Scientist: What surface does this minibinder cover on its target, a DUF6318 domain-containing protein from Actinomyces?

Target: MDEQTPEGAIATAEYLLSLIPYISATGDLSLWQEHTEDSGCVFCQSVTDNTNSLHAQGGWEEIWNTNVTQSGYADPEQGYHYSRVDLVFDHDAVYRYDGSGSDPQVYEAQTQKMMTFALIYRDGQWLLGEAEVYEEDQ

Starting binder: VEVTIVKKRRRRRGKKFKGYYKRLTIEKNEDGTVTVTIALYAVYEDDDDDEYELVASVTVRSKDEEEALRLARILFSLLVQ

Colleague: It covers the target strand running from Val68 to Ala74, the loop after it, nearby Arg84 and Asp86, and a helical patch of Pro6, Glu7 and Ile10. The binder's second strand pairs with that target strand through backbone hydrogen bonds. All structures and changes in binding here are computed, not measured.

Scientist: Take binder glutamate 27 to tyrosine with arginine 73 to tryptophan. Glu27 grazes target Thr69 and Gln70, and Arg73, on the binder's helix, forms a salt bridge with target Glu7.

Colleague: The mutant comes out about level in the prediction. Tyr27 rests against target Gln70 and Trp73 hydrogen-bonds to target Glu7, perhaps replacing the bridge. The starting design remains the baseline.

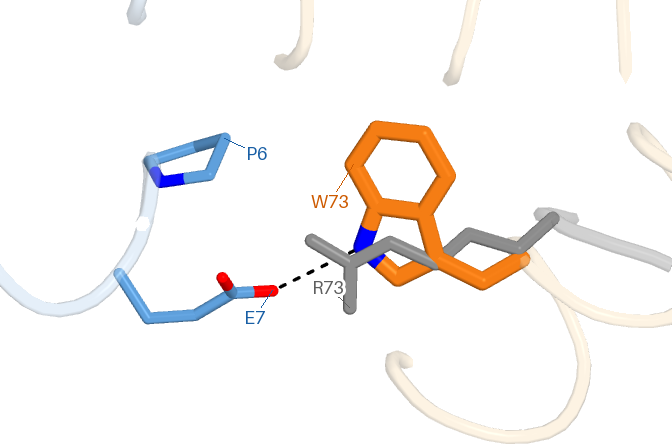
Binder arginine 73 to tryptophan beside target Pro6 and Glu7, with the old side chain gray, the new one orange and target residues blue. Throughout, dashed lines are the polar contacts of just the one model drawn; only those that persist from model to model count as bonds in the text.

Scientist: What about binder leucine 24 to valine with arginine 73 to glutamate? Leu24 makes a backbone hydrogen bond with target Tyr73, and Arg73 has its bridge.

Colleague: That falls far behind in the prediction, with no reliable binding arrangement. Glutamate could repel target Glu7, and the shorter valine could fit poorly, but their effects can't be separated.

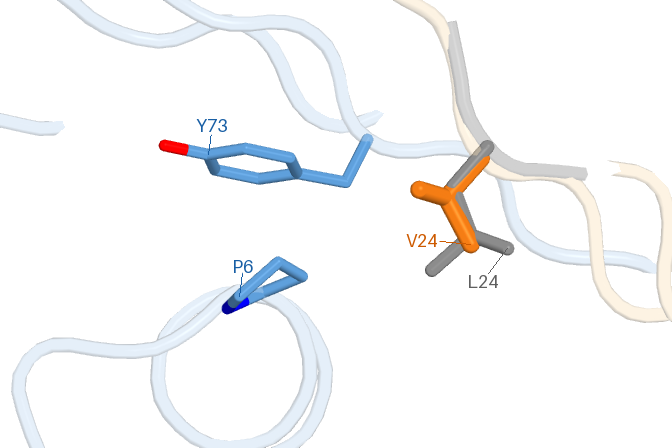
Binder leucine 24 to valine near target Pro6 and Tyr73.

Scientist: And binder isoleucine 26 to serine with lysine 28 to tyrosine? Their backbones bond to target Ser71 and Thr69, respectively.

Colleague: The modelled interaction gets much weaker, and the binder's placement becomes uncertain. Both new residues can still make backbone bonds, so I suspect side-chain fit, perhaps the loss of isoleucine's hydrophobic bulk.

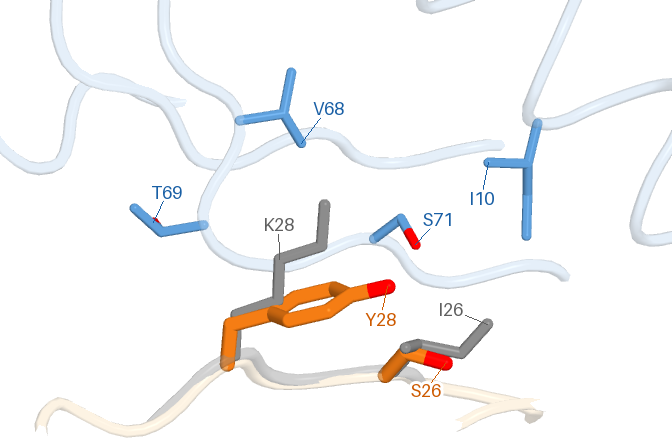
Binder isoleucine 26 to serine and lysine 28 to tyrosine, overlaid on the earlier pose, with target Ile10, Val68, Thr69 and Ser71.

Scientist: Suppose binder isoleucine 26, paired with target Ser71, goes to glutamate alone.

Colleague: It badly underperforms in silico, again without a dependable pose. This position lies near target Ile10, so the mutation probably forces a charge into a nonpolar setting.

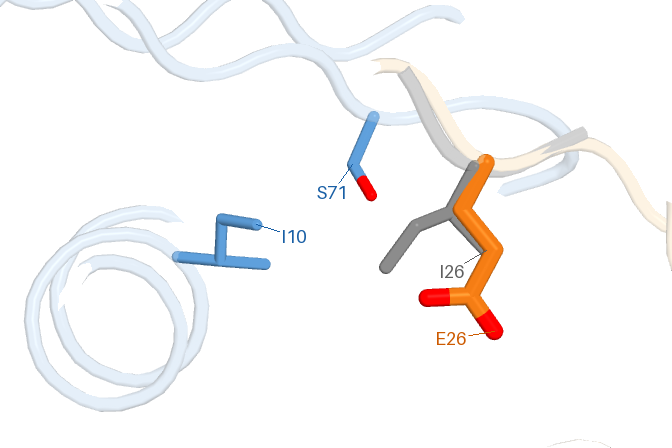
Binder isoleucine 26 to glutamate, overlaid on the earlier pose, with target Ile10 and Ser71.

Scientist: How about binder arginine 23 to lysine with leucine 24 to tyrosine? Arg23 bridges to target Asp86, close to the similarly charged target Arg84, while Leu24 pairs with target Tyr73.

Colleague: The prediction puts it far behind and offers no trustworthy arrangement. Lysine keeps the charge, making a poorly fitting tyrosine a plausible cause, though neither mutation is isolated.

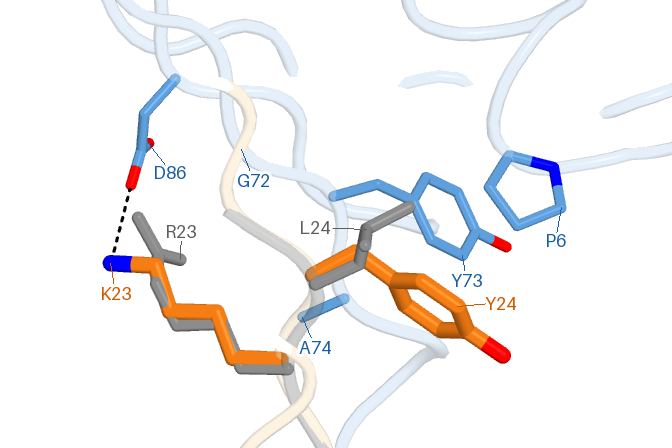
Binder leucine 24 to tyrosine and arginine 23 to lysine, with target Pro6, Tyr73 and Asp86.

Scientist: Consider binder leucine 24 to tryptophan with glutamate 27 to asparagine. Leu24 has its backbone bond, and Glu27 only brushes target Thr69 and Gln70.

Colleague: The modelled interaction gets weaker. Trp24 keeps that bond and presses against target Pro6 and Tyr73, while Asn27 touches and hydrogen-bonds to target Gln70. These added contacts don't explain the loss.

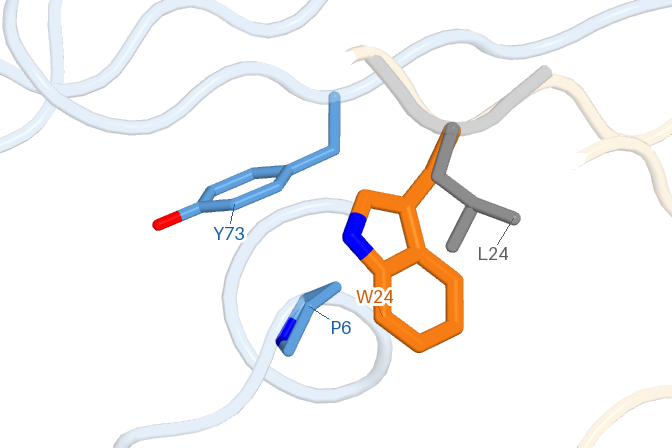
Binder leucine 24 to tryptophan near target Pro6 and Tyr73.

Scientist: What happens with binder isoleucine 26 to tyrosine and tyrosine 52 to asparagine? Ile26 pairs with target Ser71, and Tyr52, on the fourth strand, hydrogen-bonds to target Glu77.

Colleague: This mutant underperforms in silico. Tyr26 stays paired and meets target Ile10, but Asn52 has no lasting target contact. Binder Leu24 also reaches target Pro6, and binder Lys28 bonds to target Val68's backbone. Either the bulky ring or the lost Glu77 bond could be responsible.

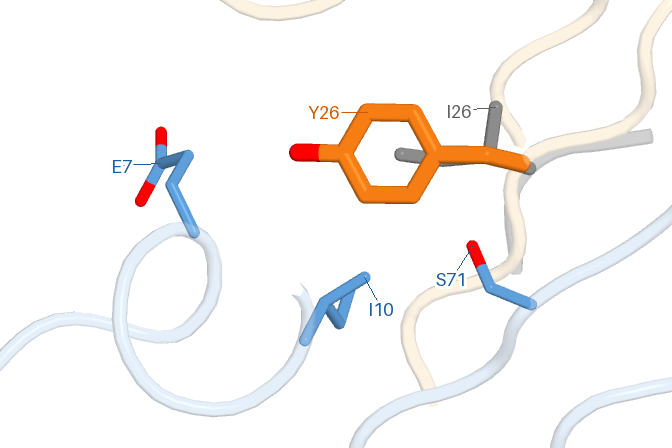
Binder isoleucine 26 to tyrosine with target Glu7, Ile10 and Ser71.

Scientist: Take binder arginine 23 to glutamate with glutamate 27 to asparagine. That changes the partner of target Asp86 and the light contact with target Thr69 and Gln70.

Colleague: The modelled interaction is essentially unchanged. Glu23 sits near the equally negative target Asp86, and Asn27 lies against target Gln70. Perhaps the original bridge is worth little, with target Arg84 repelling the arginine.

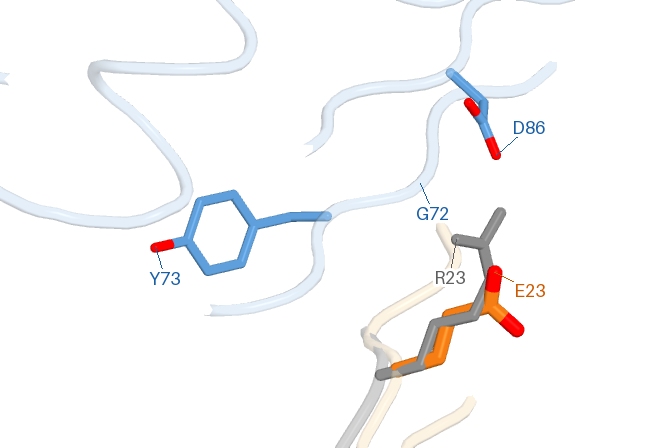
Binder arginine 23 to glutamate with target Gly72, Tyr73 and Asp86.

Scientist: And binder arginine 73, the partner of target Glu7, to asparagine alone?

Colleague: It performs about the same in silico. Asn73 hardly reaches target Glu7, which suggests that this salt bridge is dispensable in the starting design.

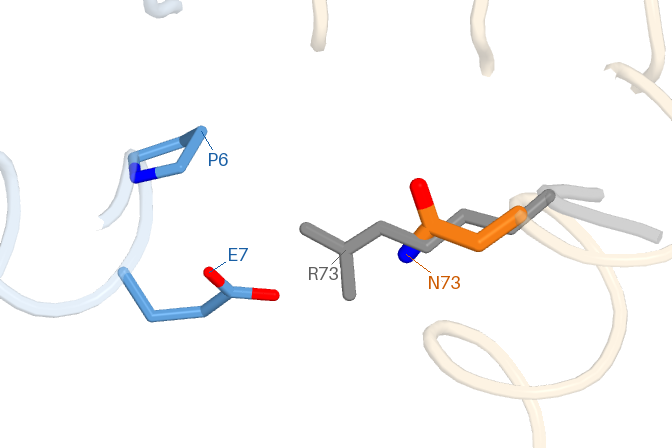
Binder arginine 73 to asparagine beside target Pro6 and Glu7.

Scientist: What if binder arginine 23, bridged to target Asp86, goes to histidine?

Colleague: The prediction is roughly a tie. His23 lies against target Gly72 and Tyr73, and binder Leu24 now nestles against that tyrosine too. This packing may make up for the bridge.

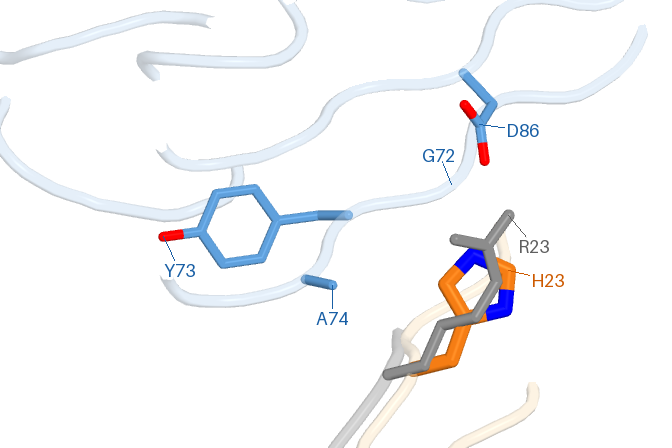
Binder arginine 23 to histidine with target Gly72, Tyr73, Ala74 and Asp86.

Scientist: How about binder glutamate 27 to lysine with arginine 61 to lysine? Glu27 skims target Thr69 and Gln70, and Arg61, on the fourth strand, has no consistent target contact.

Colleague: It comes out ahead in the prediction and becomes the baseline, with both mutations kept. Lys27 rests on target Gln70, Lys61 stays off the interface, and binder Asp50 approaches the like-charged target Glu77. Swapping an acid for a base may suit this acidic target, but neither mutation can take the credit alone.

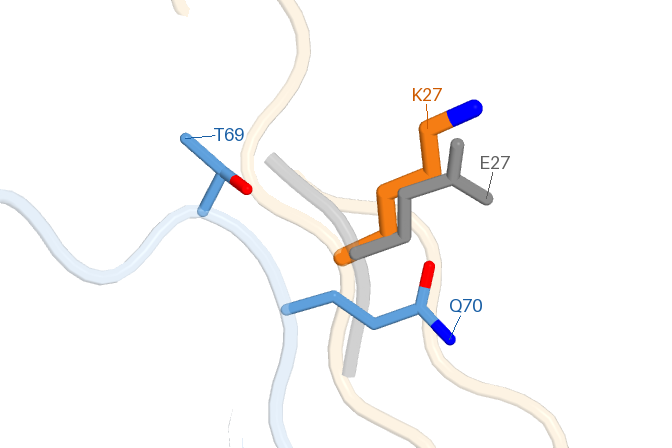
Binder glutamate 27 to lysine with target Thr69 and Gln70.

Scientist: From that baseline, what about binder arginine 23 to tyrosine? The arginine still bridges to target Asp86.

Colleague: The modelled interaction gets stronger, and this mutant is the new baseline. Tyr23 covers target Gly72 and Tyr73 and hydrogen-bonds to target Asp86, while binder Leu24 settles against target Tyr73. Target Glu77 loses both its unfavorable neighbor, binder Asp50, and its bond to binder Tyr52. Glycine leaves room for a ring, and tyrosine probably succeeds by combining histidine's packing with a hydroxyl that reaches the aspartate.

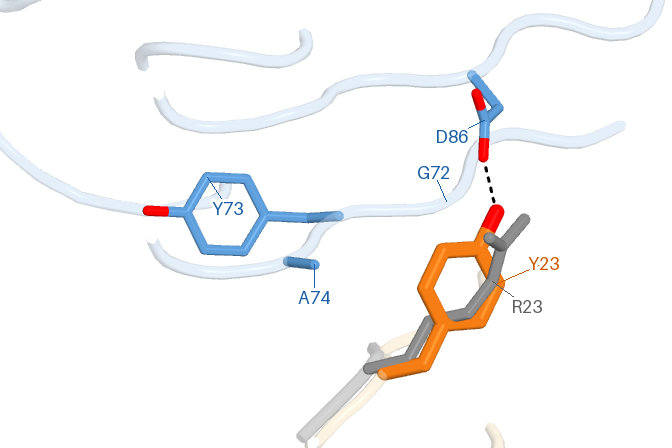
Binder arginine 23 to tyrosine with target Gly72, Tyr73, Ala74 and Asp86.

Scientist: Consider binder arginine 10 to proline with leucine 24 to lysine. Arg10 is in a loop without lasting target contact, and Leu24 both bonds to and leans on target Tyr73.

Colleague: That comes out behind in the prediction. Pro10 makes no regular contact either. Lys24 keeps the backbone bond and bridges to target Glu7, and binder Tyr52 regains its bond. However, target Tyr73 loses the leucine's packing, and binder Thr25 loses contact with target Gln70. That packing may be worth more than the bridge, though the proline could also contribute.

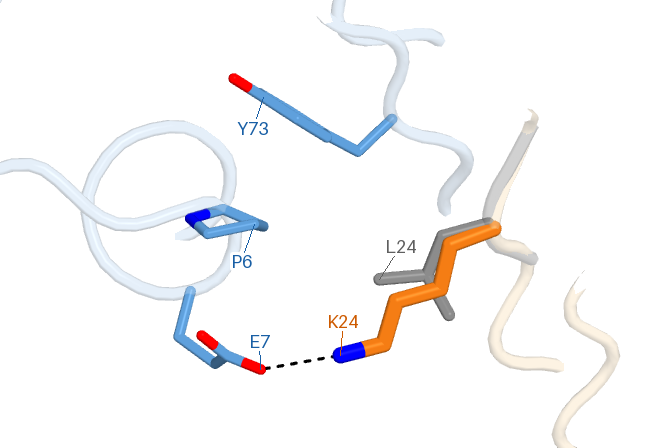
Binder leucine 24 to lysine with target Pro6, Glu7 and Tyr73.

Scientist: And binder lysine 28 to leucine, where the backbone bonds to target Thr69?

Colleague: There is no real change in silico. Leu28 makes the same bond, so the backbone seems to matter more here than the charge.

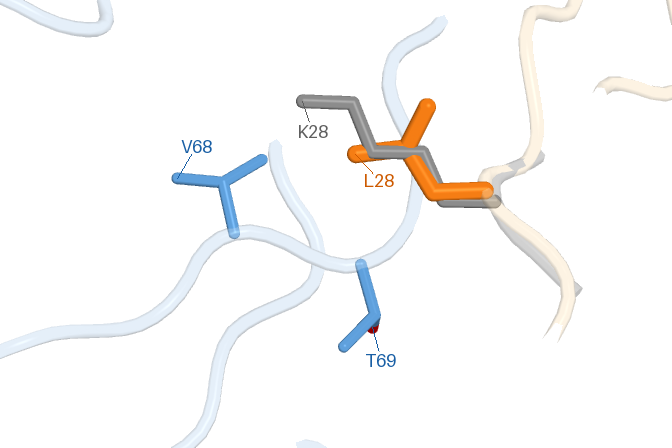
Binder lysine 28 to leucine with target Val68 and Thr69.

Scientist: What about binder arginine 9 to proline, in a loop, with glutamate 65 to leucine, in the helix? Neither original residue holds a target contact.

Colleague: The modelled interaction stays about the same. Both replacements remain off the interface, which probably explains it, although binder Leu69 now touches target Glu7.

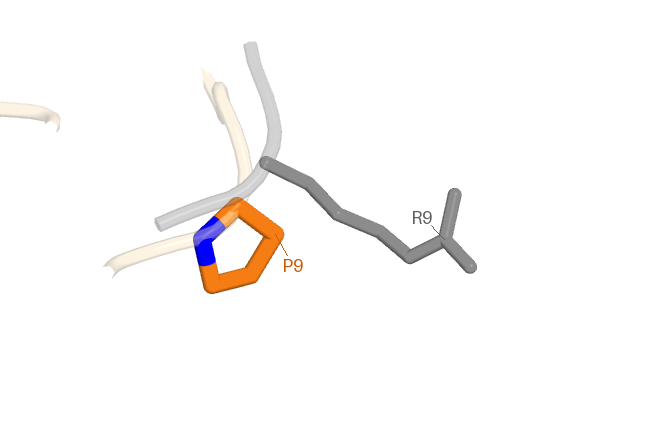
Binder arginine 9 to proline, with no target residue close enough to draw.

Scientist: Suppose binder tyrosine 23 goes back to arginine, with arginine 73 to leucine. Tyr23 contacts target Gly72, Tyr73 and Asp86, and Arg73 bridges to target Glu7.

Colleague: It underperforms by a wide margin in silico. Arg23 bridges to target Asp86 again, close to target Arg84, and Leu73 scarcely meets target Glu7. Binder Lys28, Tyr52 and Leu69 gain contacts with target Thr69, Glu77 and Glu7, respectively. Giving up the tyrosine likely explains part of the drop, and the leucine may add to it.

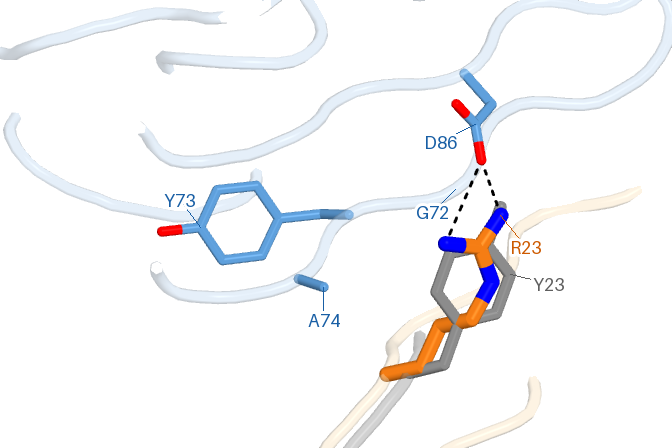
Binder tyrosine 23 to arginine with target Gly72, Tyr73, Ala74 and Asp86.

Scientist: And binder leucine 79 to valine? That helix residue has no persistent target contact.

Colleague: It draws about even in the prediction. Val79 also stays clear of the target, so the interface presumably is little affected.

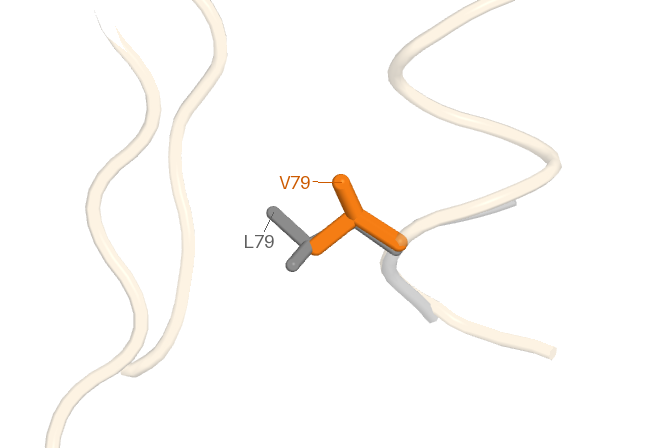
Binder leucine 79 to valine, with no target residue near enough to show.

Scientist: How about binder tyrosine 21 to asparagine with tyrosine 23 to phenylalanine? Tyr21 lies against target Ala74 and Glu77, while Tyr23 covers target Gly72 and Tyr73 and bonds to Asp86.

Colleague: The modelled interaction gets far weaker. Asn21 only grazes target Asp75 and Glu77. Phe23, lacking the hydroxyl, loses the bond and contacts target Ala74 instead. Binder Tyr52 bonds to target Glu77 again, but both tyrosines' original contacts are gone, and either loss could matter.

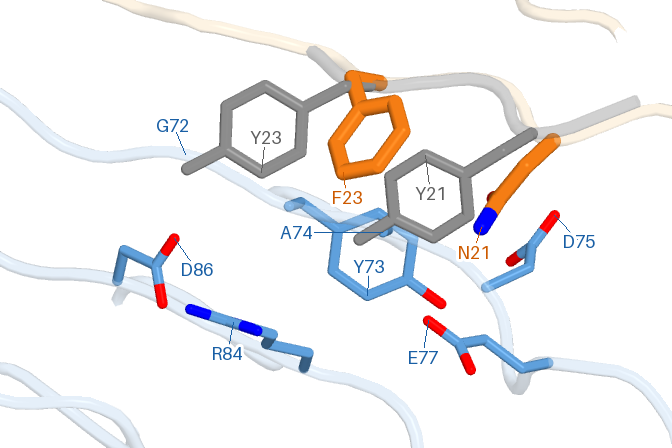
Binder tyrosine 23 to phenylalanine and tyrosine 21 to asparagine, with target Gly72, Tyr73, Ala74, Asp75, Glu77 and Asp86.

Scientist: Which design is best overall?

Colleague: The baseline carrying arginine 23 to tyrosine, glutamate 27 to lysine and arginine 61 to lysine. It comes out far ahead of the start in the prediction, with a confidently modelled interface.

Final binder: VEVTIVKKRRRRRGKKFKGYYKYLTIKKNEDGTVTVTIALYAVYEDDDDDEYELVASVTVKSKDEEEALRLARILFSLLVQ

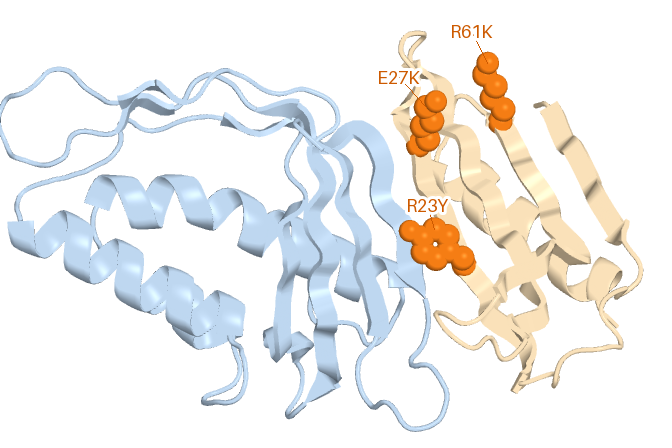
The final complex, with the target pale blue, the binder pale orange and side chains that differ from the start as orange spheres.

Scientist: So what does this target want from a binder?

Colleague: The predictions favor a strand whose backbone at binder positions 24, 26 and 28 pairs with target Tyr73, Ser71 and Thr69. They favor medium-sized hydrophobic side chains at 24 and 26, specifically leucine and isoleucine. Binder position 23 does best with tyrosine, which offers a ring for target Gly72 and Tyr73 and a hydroxyl for Asp86. Binder Tyr21 against target Ala74 and Glu77, and Thr25 and Lys27 against target Gln70, are worth keeping, though none is tested alone. Binder position 28 accepts leucine, and 73 can give up its salt bridge for asparagine.

The clearest thing the predictions disfavor is an acid at binder position 26. Every other replacement at 24 or 26, whether smaller, aromatic or charged, also falls behind, as do glutamate and leucine at 73, but always alongside another mutation. They also argue against trading hydrophobic packing along the paired strand for a salt bridge.